The target is an NADPH-dependent FMN reductase from Paenibacillaceae. Its site is largely helical, with a stretch of glutamates and arginines between a tryptophan at one end and a nonpolar patch at the other.

Target sequence: MSHIVIISGSPTPGSRLNGVIQRVESKWIEQGIKISHIRVSELPAEALLHANFKDEKILDALALVESASGVVIASPVYKASFTGILKAFLDLFPQTGLKGKATLPLFIGGTIAHLLSLDYALKPILSVLGSRNILGGVYAIDQWVQRLDDGGFELSEELKERLDRSAEEMAEEITWIGIRSKEKIVIS

Starting 66-residue minibinder: SYREAEIRYQLRKLLFVEAFLKDIVKDYRRLYEEDPGKVPREALESVIRMWEDSKRRIEEFIRRNS

Backbone model:
């Protein structure tokens, strides 16, 4: 049962990050994979600010993550890192909240000069949350994503190729997770 | 067979790592050529070595499973 949850840390609804997300999502929809979205900016701000683990909307979001085989961590780059609201949500995860899941980082910013700093900031957090299957991801720059007049996005061909490869990698990883789970069930 | 599927899965995983590192090297080379102050030379050299290691791991895996 293949399910991917896309967690977006963008504080704004019109972010170029959406163009990056839409590309990978379209590939997974074509493969019949279930997609759920968690837009952190739509979670209760008071619950995020005060780390309210008991908030019903926070618990609902965490339940989506628990049910998924794949988790996308998507954010614009702010101050050489992912957004503060994304970190606030990740802080509410249980200690093993990403155990047994494939994780895919997707980022967009003004320059790739922060690539190493961004890896340094995010990947240890995902590892502490129990992810042992952290994919390489895609680190895009704004100039590779062009806004269209209709509100859509046009991506450079190189960015599309990188995103398609990452989408394929995620699909392979969650398929393999499913195979290993069926192997354990059949053994008796 | 499950063994054949496992071998193909492991090979594709190695190929994905190589492709990712190739992209990082490409991006660092572009940035270094345009503005050397934004990418330390040591960082560029490090990702190149990582990419070369990833290619060696693919070659070794193919040899062991051929």
């Amino acid at each position: 049962m293949s399910h991917i949850v896309i967690i977006s840390g963008s504080p704004t609804p019109g972010s170029r990050l959406n163009g990056v997300i839409q590309r990978v999502e379209s590939k997974w929809i074509e493969q019949g994979i279930k997609i759920s979205h968690i837009r952190v900016s739509e979670l209760p701000a008071e619950a995020l600010l005060h780390a309210n683990f008991k908030d019903e909307k926070i618990l609902d979001a965490l339940a989506l993550v628990e049910s998924a085989s794949g988790v996308v961590i998507a954010s614009p780059v702010y101050k050489a890192s992912f957004t503060g609201i994304l970190k606030a949500f990740l802080d509410l995860f249980p200690q093993t909240g990403l155990k047994g899941k494939a994780t895919l980082p997707l980022f967009i910013g003004g320059t790739i000069a922060h690539l190493l700093s961004l890896d340094y900031a995010l990947k240890p957090i995902l590892s502490v949350l129990g992810s042992r299957n952290i994919l390489g991801g895609v680190y895009a720059i704004d100039q590779w994503v062009q806004r269209l007049d209709d509100g859509g996005f046009e991506l450079s061909e190189e960015l599309k190729e990188r995103l398609d490869r990452s989408a394929e990698e995620m699909a392979e990883e969650i398929t393999w997770i499913g195979i290993r789970s069926k192997e354990k069930i059949v053994i008796s | 067979s499950y063994r054949e599927a496992e071998i193909r899965y492991q090979l594709r995983k190695l190929l994905f790592v190589e492709a990712f590192l190739k992209d990082i090297v490409k991006d660092y080379r572009r940035l270094y050529e345009e503005d050397p102050g934004k990418v330390p030379r040591e960082a560029l050299e490090s990702v190149i070595r990582m990419w070369e290691d990833s290619k060696r791991r693919i070659e070794e895996f193919i040899r062991r499973n051929s």

The starting design, the initial baseline, lays its first helix along this site. All structures and binding changes come from computational prediction, not measurement.

The first candidate combines A5V and Y9K in helix 1 with K38F in the loop. Its predicted binding trails the baseline by a wide margin. Beforehand, binder Y9 hydrogen-bonds to target E173 and rests against E173 and W176, while binder A5 and K38 only graze the target. The variant cannot be placed reliably. Loss of the tyrosine is a plausible cause, although no substitution is isolated.

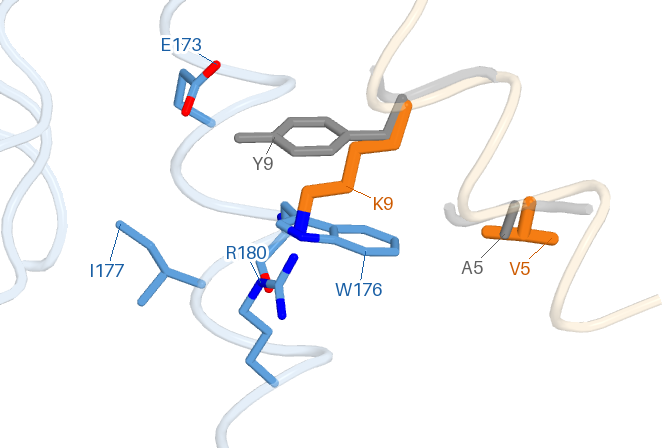
Y9K and A5V, overlaid on the earlier pose near target E173 and W176, with old side chains gray, new ones orange and target residues blue. Only one of the repeated predictions is pictured each time, with dashes for its possible hydrogen bonds; the text follows the consensus of the predictions, so the two can differ.

According to the prediction, the F20N variant binds far better than the baseline. In helix 1, F20 lies against target G136, whereas asparagine hydrogen-bonds to target R165. Binder Y28 and V47 also gain packing against target I112 and L116, respectively. A smaller, polar residue may suit this charged neighborhood and let the binder settle more closely. F20N is carried forward.

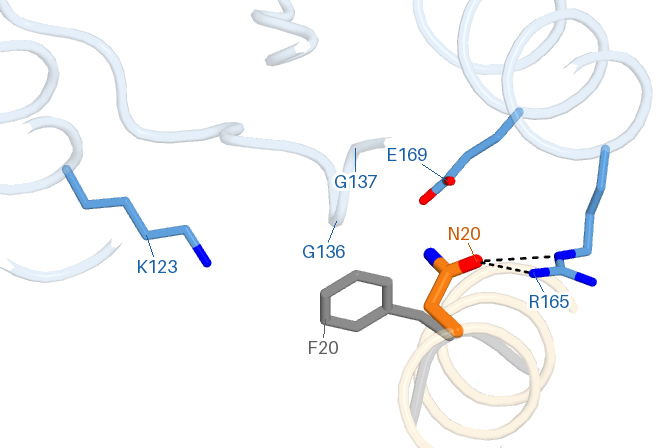
F20N beside target G136, R165 and E169.

In silico, Y2F should leave affinity about the same. Near the start of helix 1, both rings contact target W176 and E183, and phenylalanine also reaches R180. The hydroxyl therefore appears dispensable. The baseline keeps Y2.

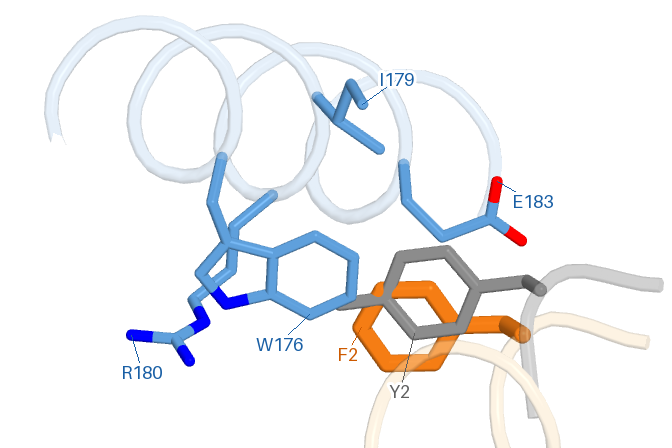
Y2F with target W176, I179, R180 and E183.

The next candidate carries Y9D, Y28M and R30H, all in helix 1: predicted binding deteriorates sharply versus the baseline. The substitutions remove the tyrosine facing target E173 and W176, a second ring lying on target I112 and L115, and an arginine paired with target E158. No dependable bound arrangement emerges. Aspartate might be repelled by target E173, but the three effects cannot be separated.

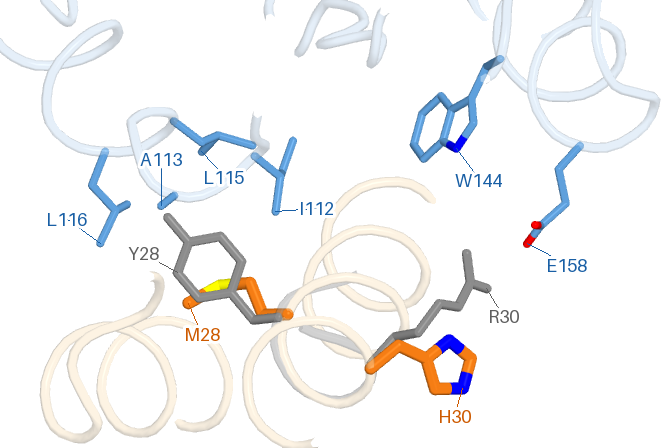
Y28M and R30H, overlaid on the earlier pose near target I112, L115 and E158.

Relative to the baseline, F16V seems to disfavor complex formation in the model. From the middle of helix 1, F16 spans target R165, E168, E169 and E172, while valine reaches only E169. Long charged side chains offer methylene groups for packing, and a broad ring probably covers them better. A new hydrogen bond from binder Y28 to the backbone of target I112 evidently does not compensate.

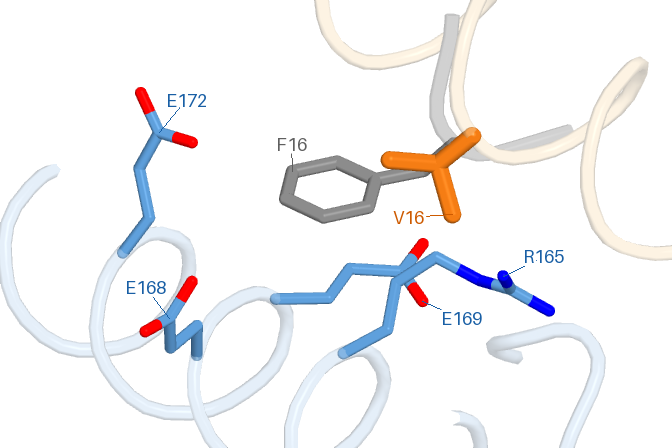
F16V among target R165, E168, E169 and E172.

With Y2N, F16Y and K26Y together in helix 1, computed binding falls short of the baseline. Binder Y16 keeps most of the ring's packing and adds a hydrogen bond to target E172. However, N2 gives up contact with target W176 and E183, and Y26 trades a salt bridge to target E158 for glancing contacts. Binder E6 and L31 also lose packing, although Y28 gains a hydrogen bond to the target backbone. With losses so dispersed, F16Y cannot be judged alone.

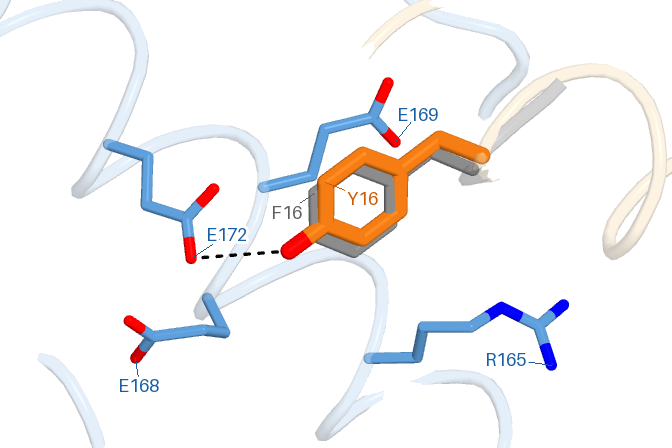
F16Y with target R165, E168, E169 and E172.

The prediction has the D23G variant binding far worse than the baseline. Binder D23 forms salt bridges with target R162 and R165, and without it the model finds no convincing placement. Glycine removes the carboxylate that pairs with both arginines and may also loosen helix 1.

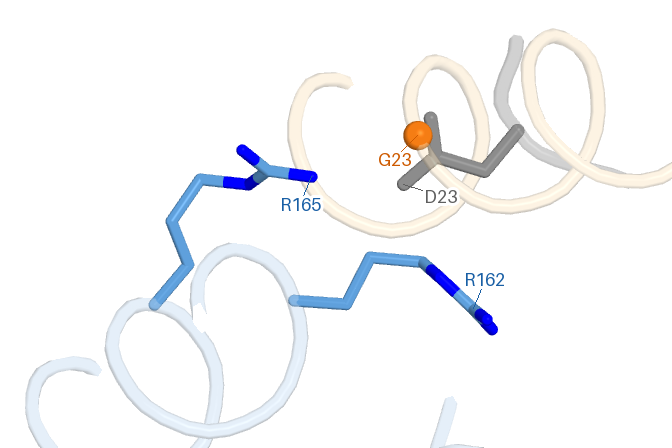
D23G opposite target R162 and R165.

In silico, E6L should raise affinity for the target. This helix 1 position leans on target W176 both before and after, and the glutamate's initial salt bridge to target R180 is already absent from the baseline. Leucine probably offers the indole a better nonpolar partner without the cost of desolvating a charge. E6L joins F20N in the baseline.

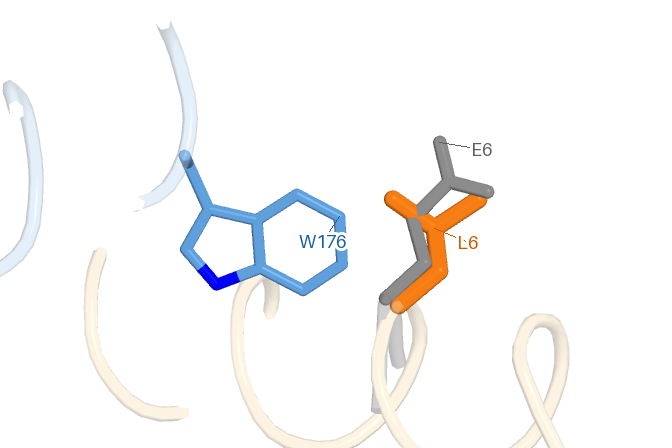
E6L next to target W176.

For R57K, in helix 2, modelled binding holds roughly steady versus the baseline. Neither side chain makes lasting contact with the target, and the positive charge is preserved, which is consistent with a neutral result. The substitution is not retained.

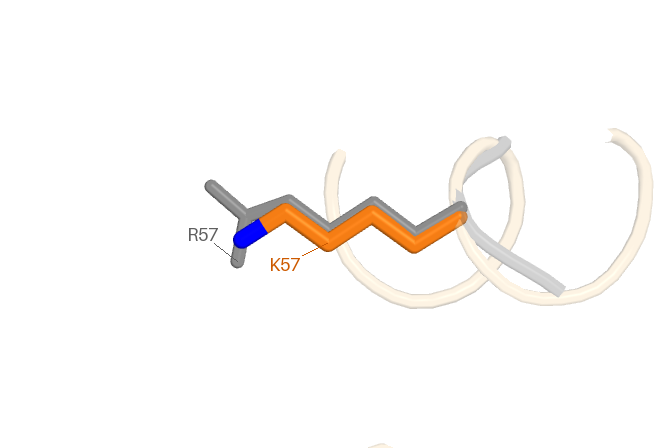
R57K, with no target residue near enough to draw.

R29K is predicted to leave complex formation essentially unaffected. Although position 29 belongs to the main binding helix, neither arginine nor lysine engages the target persistently from there. The baseline keeps R29.

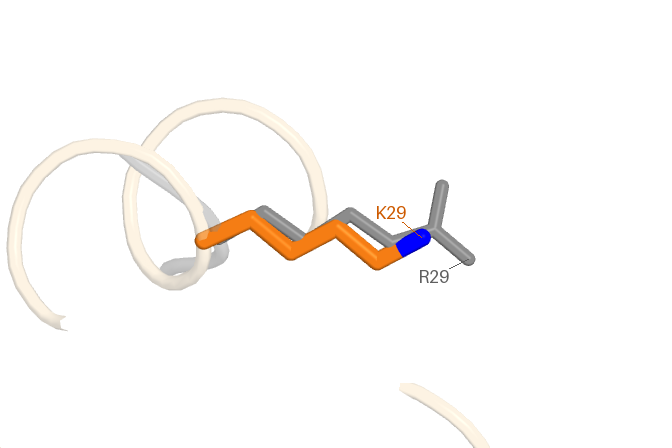
R29K, with no target residue within drawing range.

Another candidate combines L31A and Y32M, late in helix 1, with D35E in the loop. Its predicted binding surpasses that of the baseline. Binder A31 keeps leucine's contact with target I112 but relinquishes A113. Whereas D35 has no stable partner on the target, the longer E35 hydrogen-bonds to target T111 and lies against A113. Position 32 stays out of the interface.

The binder also shifts. Its R12 gains a salt bridge to target E168, and its K26 and R30 gain packing against target E158 and W144. Binder A5 and I24 lose packing, and N20 loses its hydrogen bond to target R165, suggesting that this bond is not essential. Both the glutamate's reach and the repositioning may contribute, but no substitution can be credited alone. All three are carried forward.

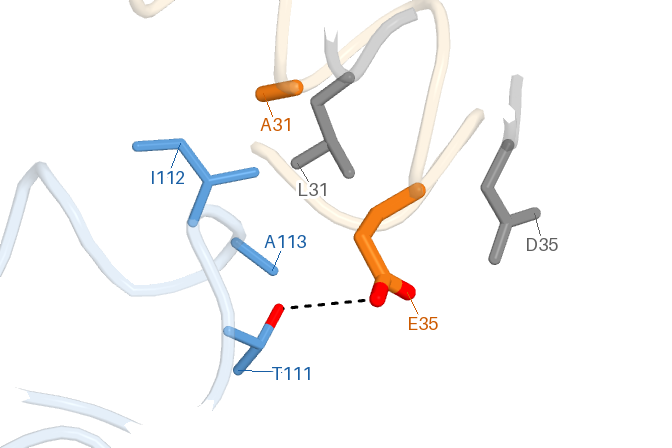
L31A and D35E beside target T111, I112 and A113.

According to the prediction, the Y9N variant binds far worse than the baseline. Asparagine still touches target W176 but loses the tyrosine's hydrogen bond and packing with target E173. The salt bridge from binder K13 to E173 also disappears, as does contact between binder Y2 and target W176. Position 9 appears to need a long aromatic side chain with a polar tip, which also fits the candidates bearing lysine or aspartate there.

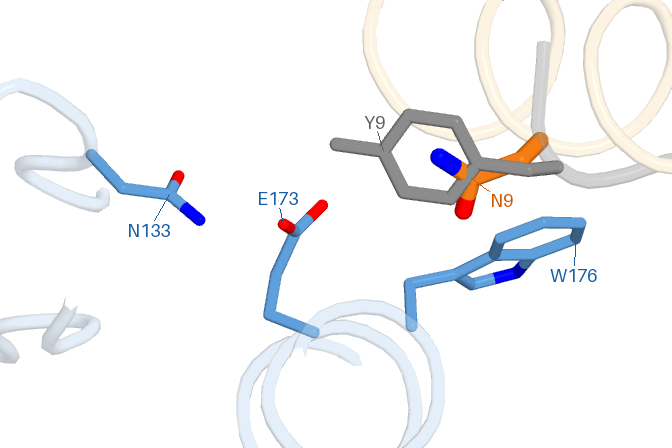
Y9N with target N133, E173 and W176.

In silico, D27T should lower affinity. In helix 1, D27 contacts target I112 and forms a salt bridge with R162, despite lying near the like charge of target E158. Threonine relieves that proximity and adds packing against target L115, but offers R162 only a hydrogen bond. The charge pair seems to be worth more than these gains.

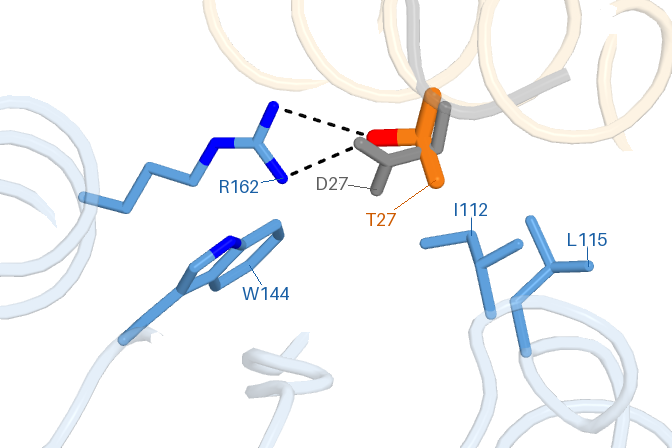
D27T among target I112, L115, W144 and R162.

A further candidate carries L6V and R30I in helix 1 and E35F in the loop: computed binding deteriorates greatly versus the baseline. Binder V6 still meets target W176, but I30 loses arginine's salt bridge to target E158 and its packing against W144. Binder F35 covers target I112 and A113 but cannot hydrogen-bond to T111. Elsewhere, binder N20 gains hydrogen bonds, while the A43 backbone loses one to target Y120. The lost polar pairings may explain the decline, though the individual effects are unresolved.

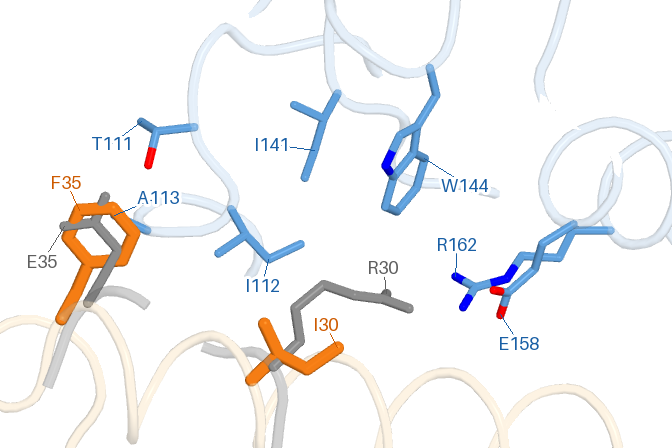
E35F and R30I near target T111, I112, A113, W144 and E158.

Relative to the baseline, K13A is expected to disfavor complex formation. From helix 1, lysine forms a salt bridge with target E173, which alanine scarcely reaches. The bridge between binder R12 and target E168 is also lost. Added packing by binder A5, I24 and Y28 apparently cannot replace charge complementarity along this acidic stretch.

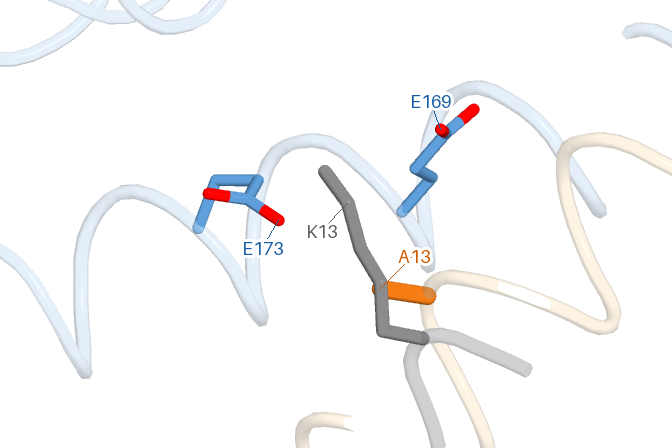
K13A opposite target E169 and E173.

The best design overall carries E6L, F20N, L31A, Y32M and D35E. It is predicted to bind far better than the starting design, and its interface is modelled with confidence.

Final sequence: SYREALIRYQLRKLLFVEANLKDIVKDYRRAMEEEPGKVPREALESVIRMWEDSKRRIEEFIRRNS

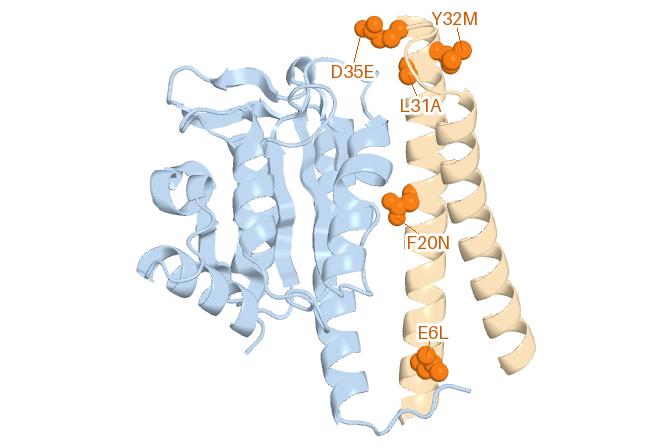
The whole final complex, with the target pale blue, the binder pale orange and side chains that differ from the start as orange spheres.

The predictions favor a binder helix that matches the target's charges: basic R12 and K13 against target E168, E172 and E173, acidic D23 and D27 against target R162 and R165, and basic K26 and R30 beside target E158. They also favor tyrosine at binder position 9, a broad ring at 16, and leucine over glutamate at 6, against target W176. Either tyrosine or phenylalanine serves at position 2, while asparagine is preferred to phenylalanine at 20. Near target T111 to A113, binder A31 and E35 are favored as a set with M32, and nonpolar V39, A43, L44, V47 and W51 complete the modelled interface. The changes to avoid are shrinking the rings at binder positions 9 and 16 and removing the charges at 13, 23, 27 and possibly 30, even in exchange for extra packing elsewhere.